The target is a DUF1993 domain-containing protein.

Target sequence: MTLSMYQASVPVFARTLGNLAKIMEKAEAYAAARKIHPSVLITDRLAPDMLPFSSQVQLAADTCVRGAARLAGVDFPSNPDVETTFGELQERLAKSAAFLKSLSEAQIDGGEERIVTLKLRDGEMTFTGQDFLLNFALPNFFFHVTAAYLILRHNGVDLGKMDYLGLR

Starting binder sequence: GEELEKVLKGLAPYLSQEYILEDDVDTKLETIEIFVKENPNVTFEEFKNMARLKGVTNATDEQILEYYKKVMKLL

Predicted starting complex, target first:
Amino acid sequence: MTLSMYQASVPVFARTLGNLAKIMEKAEAYAAARKIHPSVLITDRLAPDMLPFSSQVQLAADTCVRGAARLAGVDFPSNPDVETTFGELQERLAKSAAFLKSLSEAQIDGGEERIVTLKLRDGEMTFTGQDFLLNFALPNFFFHVTAAYLILRHNGVDLGKMDYLGLR
Amino acid sequence: GEELEKVLKGLAPYLSQEYILEDDVDTKLETIEIFVKENPNVTFEEFKNMARLKGVTNATDEQILEYYKKVMKLL
């Protein structure tokens, strides 16, 4: 049995978005129990030059949606980053999961050698589809999921690695 | 309009290094534009706080103020 491009992307992204959604449920409950306004968590960041929690969640969602769309060779919608509540961020995750679910195995499998070109802030970078998935899309996605997790854990939300991995 | 968009694009060099793709930069600048259009009486402090929330992390208060003044002249 070999790992397909689809199996390494869409289900992995979708599972991890589900884990992040449950992590945010715990964060919202934590804020409520301690009478902390949710915006305190939503706008918090690990360092002054790092992005806040809301942006980490938005980028996690956008990275996997745009990554999967690039692998499938389809367009993806533009969504302004306007969320200010946990509920709005949950809606973004749900929409992202729905988009991922709309993609078929046939759209992604066989694209290992498809050329993916990314416009960076100061240039372009070109990948094969496989190299893009393994060395850009997956690491970039998990970077933002991990950052979101760490901001909440740093604030004292009762999270552990099992929550991050979706194992409880 | 187009003049506001052009002014706000001047913020791009000051965006967080976590934004590595042009599309991510464009999305954040678009979000800032929406905010100021919806809040035409925004104060400097409100503009600064929103800009930093959206990832304008590499600008001084003075640099942000210069863009605030340009934005307010167009609103």

All structures and effects of sequence changes described here are computed predictions, not measurements.

## Design 1

The binder's leucine 53, which rests against target Thr43 and Pro52 from helix 3, is changed to methionine. The replacement is predicted to be tolerated, and the starting sequence remains the reference for comparison. Methionine meets the same residues, suggesting that either hydrophobic side chain serves.

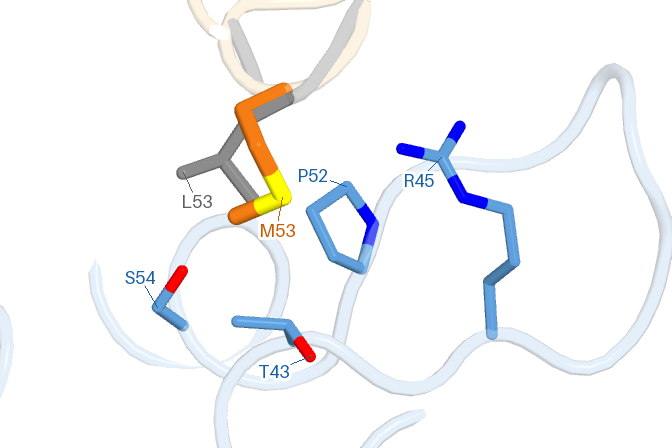
Leucine 53 (gray) to methionine (orange), with target Thr43, Arg45, Pro52 and Ser54 in blue. In every panel, a dashed line is a polar contact in that particular model; the text goes by what most predictions agree on, which may be fewer bonds.

## Design 2

In helix 2, aspartate 23 to glutamate lengthens a side chain that forms a salt bridge with target Arg70. The predicted effect is positive, and this design becomes the reference. Glu23 pairs with both Arg66 and Arg70 of the target, probably through its longer reach, although binder Thr27 loses its hydrogen bond to Arg66.

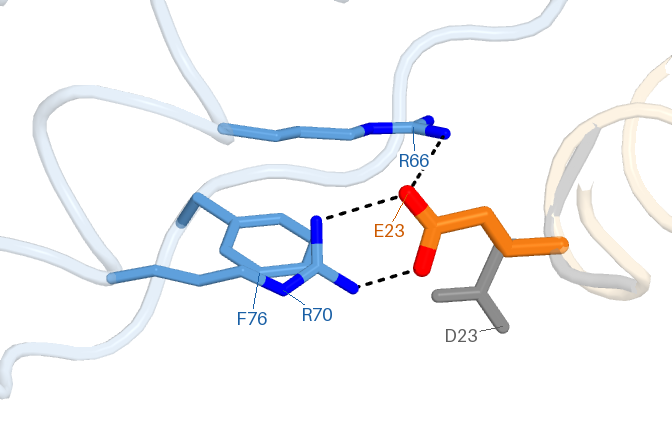
Aspartate 23 to glutamate, beside target Arg66, Arg70 and Phe76.

## Design 3

Glutamate 23 to tyrosine replaces the partner of target Arg66 and Arg70 with an aromatic residue. This is predicted to be damaging, so Glu23 stays. The ring lies against target Arg66 and Phe76, which apparently cannot compensate for the lost salt bridges.

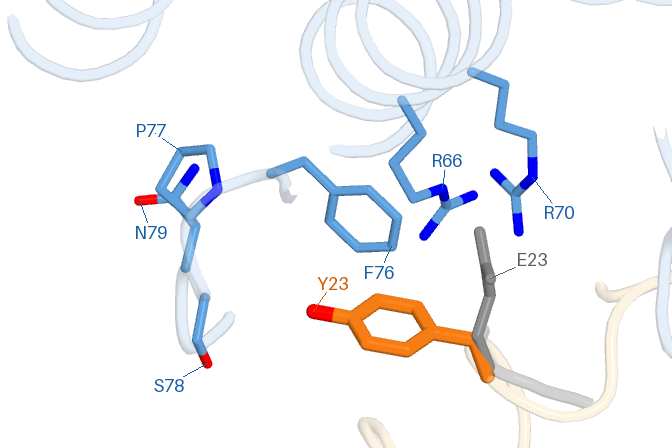
Glutamate 23 to tyrosine, near target Arg66, Arg70 and Phe76.

## Design 4

Isoleucine 20, in the loop preceding helix 2, is changed to tyrosine. The isoleucine contacts target Phe136 and shares a backbone hydrogen bond with target Arg121. The predicted effect is negative, and the reference stands. Tyrosine keeps these interactions and adds a hydrogen bond to target Asn140, but binder Glu18 loses contact with target Met50 and Phe143. The larger ring may displace the loop.

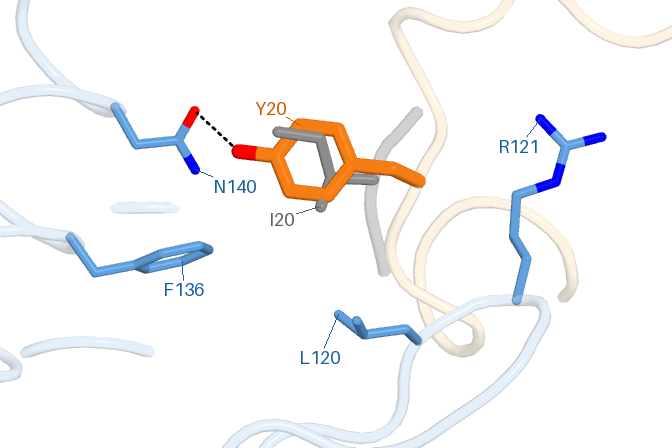
Isoleucine 20 to tyrosine, with target Arg121, Phe136 and Asn140.

## Design 5

Leucine 21 to arginine alters a loop residue nestled against target Leu118 and Phe136. The replacement is predicted to be severely damaging and is dropped. Arginine retains the Phe136 contact but loses Leu118 and approaches target Arg66 and Arg70, so charge repulsion probably compounds poorer hydrophobic packing.

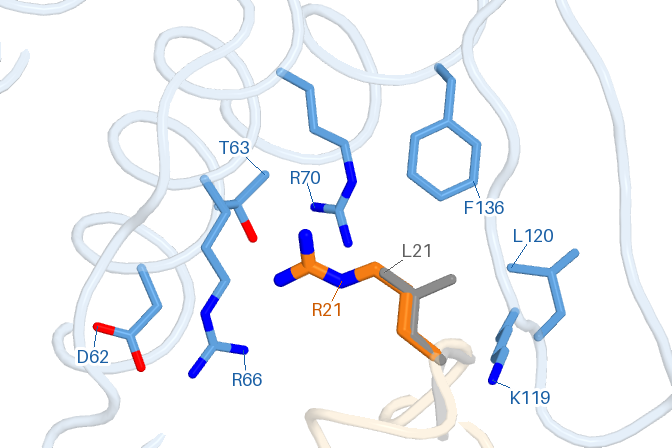
Leucine 21 to arginine, near target Arg66, Arg70 and Phe136.

## Design 6

Lysine 9, a helix 1 residue with no persistent target contact, is changed to arginine. The predicted effect is neutral, and Lys9 is retained. Arginine likewise stays clear of the target, which plausibly explains the result.

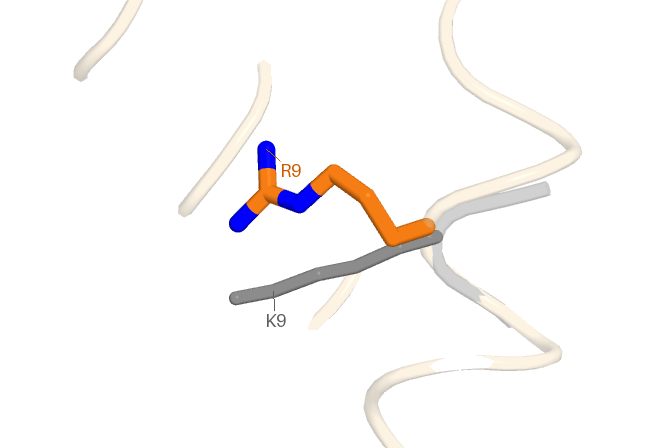
Lysine 9 to arginine, with no target residue close enough to show.

## Design 7

In helix 3, lysine 54 to methionine exchanges a side chain that hydrogen-bonds to the backbone of target Asp81. The replacement is predicted to be advantageous and enters the reference. Methionine only grazes Asp81. Elsewhere, binder Tyr19 gains packing against target Arg121, as does binder Glu23 against target Arg66, while binder Asp24 nears the similarly charged target Asp62. These mixed shifts do not clearly explain the gain.

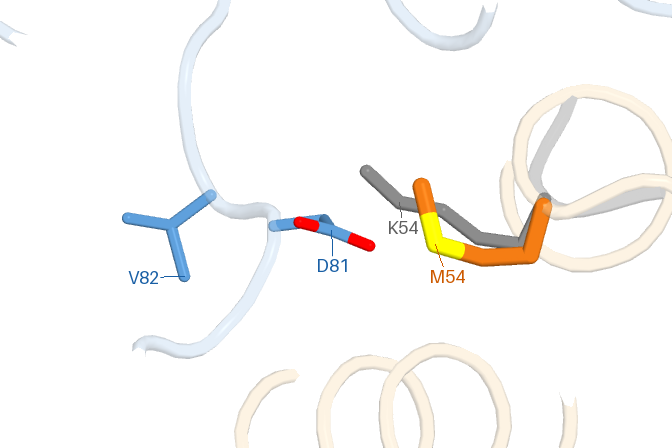
Lysine 54 to methionine, beside target Asp81 and Val82.

## Design 8

Arginine 52 of helix 3, whose backbone hydrogen-bonds to target Arg45, is changed to glutamate. The charge reversal is predicted to be tolerated but is not carried forward. The bond persists, presumably because it needs no particular side chain. Binder Leu53 trades its packing against target Thr43 and Pro52 for a backbone hydrogen bond to target Ser55.

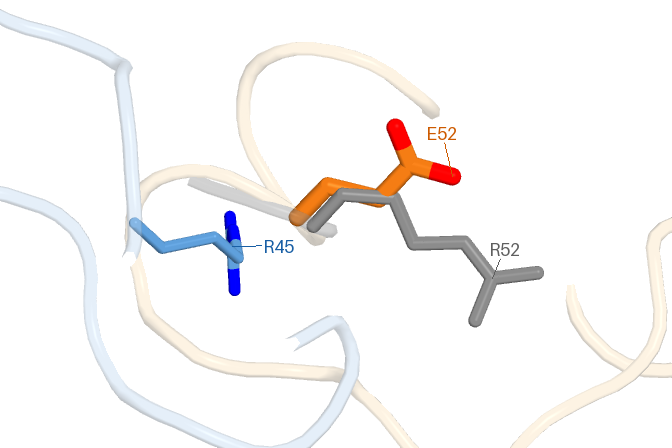
Arginine 52 to glutamate, next to target Arg45.

## Design 9

Alanine 12 to serine adds a hydroxyl to a helix 1 residue whose backbone hydrogen-bonds to target Arg121. The predicted effect is negligible, leaving the reference unchanged. Serine keeps that bond, and its hydroxyl appears to find no partner on the target.

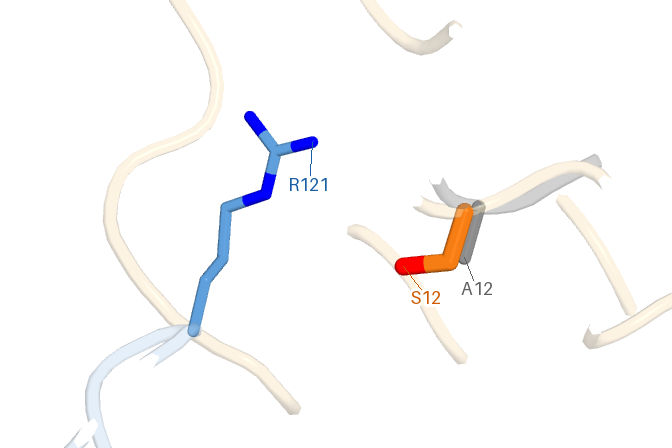
Alanine 12 to serine, next to target Arg121.

## Design 10

Leucine 21 to valine shortens the loop side chain touching target Leu118 and Phe136. The predicted effect is negative, so Leu21 remains. Valine reaches Phe136 but not Leu118, and binder Leu15 loses its backbone hydrogen bond to target Arg121. Together with the arginine variant, this suggests a need for a hydrophobic side chain spanning Leu118 and Phe136.

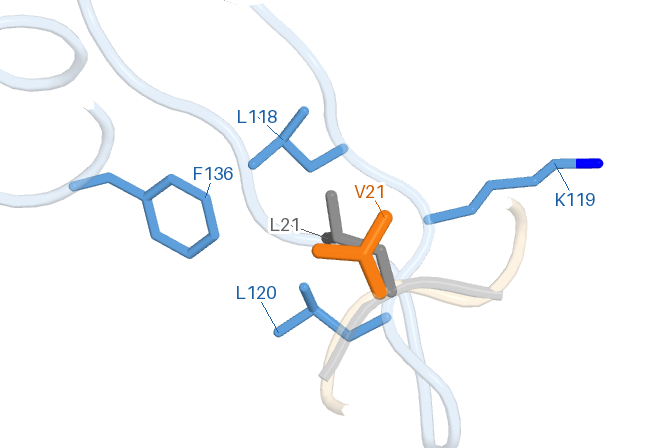
Leucine 21 to valine, with target Leu118, Lys119, Leu120 and Phe136.

## Design 11

Tyrosine 19 is changed to arginine. In the reference, this loop residue lies against target Leu51 and Arg121 and hydrogen-bonds to the latter through its backbone. The predicted effect is strongly negative, and Tyr19 is kept. Arginine preserves the Leu51 contact and the hydrogen bond but no longer packs against Arg121, perhaps because a positive charge suits that neighbor less than an aromatic ring does.

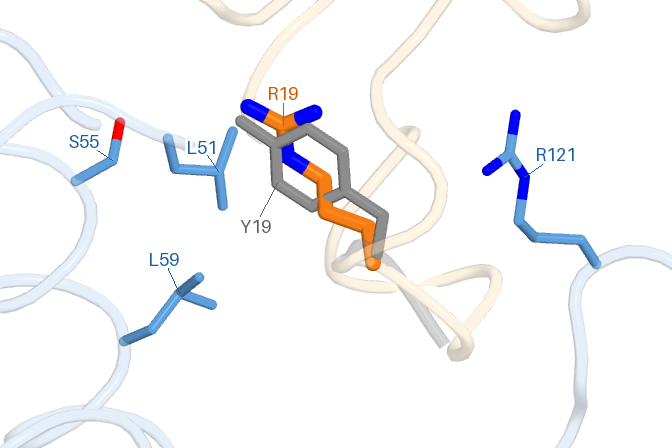
Tyrosine 19 to arginine, among target Leu51, Ser55, Leu59 and Arg121.

## Design 12

Lysine 28 of helix 2 is changed to alanine. The lysine hydrogen-bonds to target Ser55 and Gln58 and lies against target Asp81, forming a salt bridge. The replacement is predicted to be advantageous and joins the reference. Alanine scarcely reaches Asp81, while binder Thr27 gains contact with target Pro80. A small residue may let the helix settle better, though the contacts alone do not explain why this outweighs the lost polar interactions.

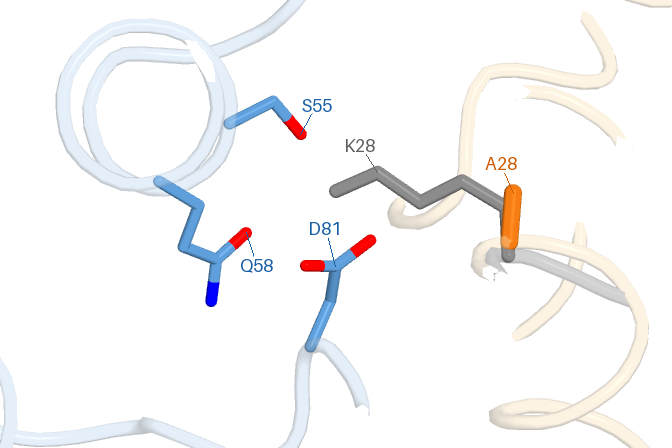
Lysine 28 to alanine, with target Ser55, Gln58 and Asp81.

## Design 13

Isoleucine 20 to proline alters the loop residue that touches target Phe136 and bonds to the backbone of target Arg121. This is predicted to be damaging, and Ile20 stays. The backbone bond survives, but the Phe136 contact disappears, as does the packing of binder Asp24 against target Leu59 and binder Thr27 against target Pro80. Like tyrosine, proline may disturb how the surrounding segment sits.

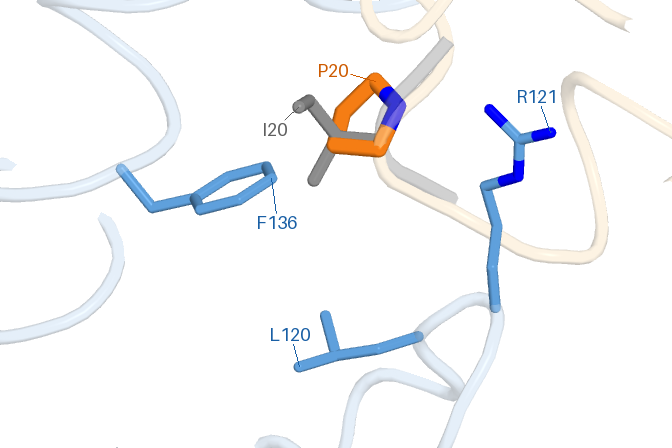
Isoleucine 20 to proline, near target Leu120, Arg121 and Phe136.

## Design 14

Arginine 52 to tryptophan places a large ring where the helix 3 backbone bonds to target Arg45. The predicted effect is neutral, and the reference keeps Arg52. Tryptophan maintains the bond and also leans on Arg45, a contact that seems to add little.

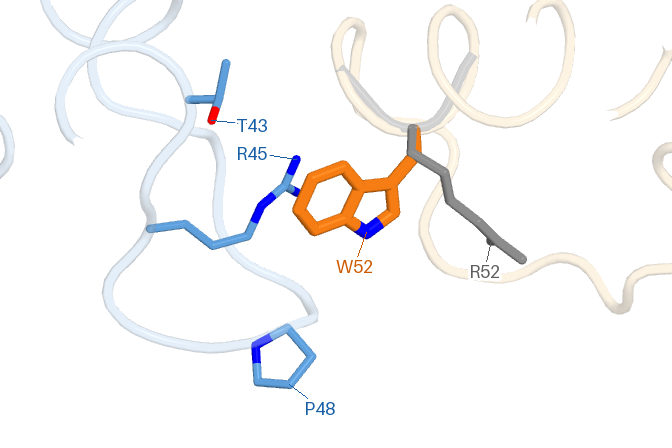
Arginine 52 to tryptophan, beside target Thr43, Arg45 and Pro48.

## Design 15

Threonine 27, which contacts target Pro80 from helix 2, is changed to leucine. The replacement is predicted to be tolerated but is not adopted. Leucine only brushes target Asp62, Arg66 and Ser78 through Asp81, suggesting that this mostly polar surface offers it no snug pocket.

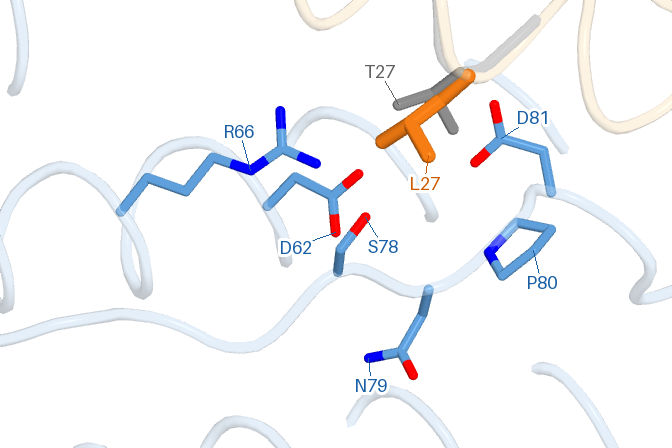
Threonine 27 to leucine, with target Asp62, Arg66 and Ser78 through Asp81.

## Final design and target preferences

The best sequence overall is Design 12, which combines aspartate 23 to glutamate, lysine 28 to alanine and lysine 54 to methionine. It is predicted to be far better than the start, with a confidently modelled interface.

Final binder sequence: GEELEKVLKGLAPYLSQEYILEEDVDTALETIEIFVKENPNVTFEEFKNMARLMGVTNATDEQILEYYKKVMKLL

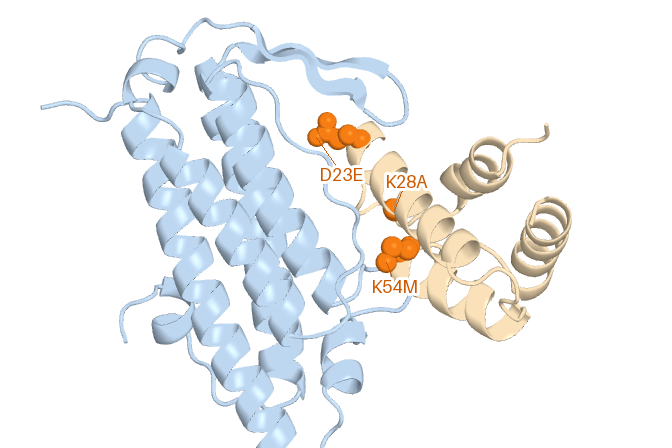
The final complex, with the target pale blue, the binder pale orange and side chains differing from the start as orange spheres.

The predictions favor a binder loop with aromatic Tyr19 against target Leu51 and Leu59, aliphatic Ile20 against target Phe136, and Leu21 spanning target Leu118 and Phe136. Backbone hydrogen bonds to target Lys119 and Arg121 accompany this packing.

In helix 2, they favor acidic side chains facing target Arg66 and Arg70, with glutamate preferred at binder position 23. Near target Asp81, alanine at binder position 28 and methionine at 54 fare better than lysine, despite lysine's polar contacts. Binder positions 9, 12, 27, 52 and 53 accept the tested replacements without benefit.

The predictions argue against arginine at binder position 19 or 21 above all, and also against valine at 21, tyrosine or proline at 20, and tyrosine at 23.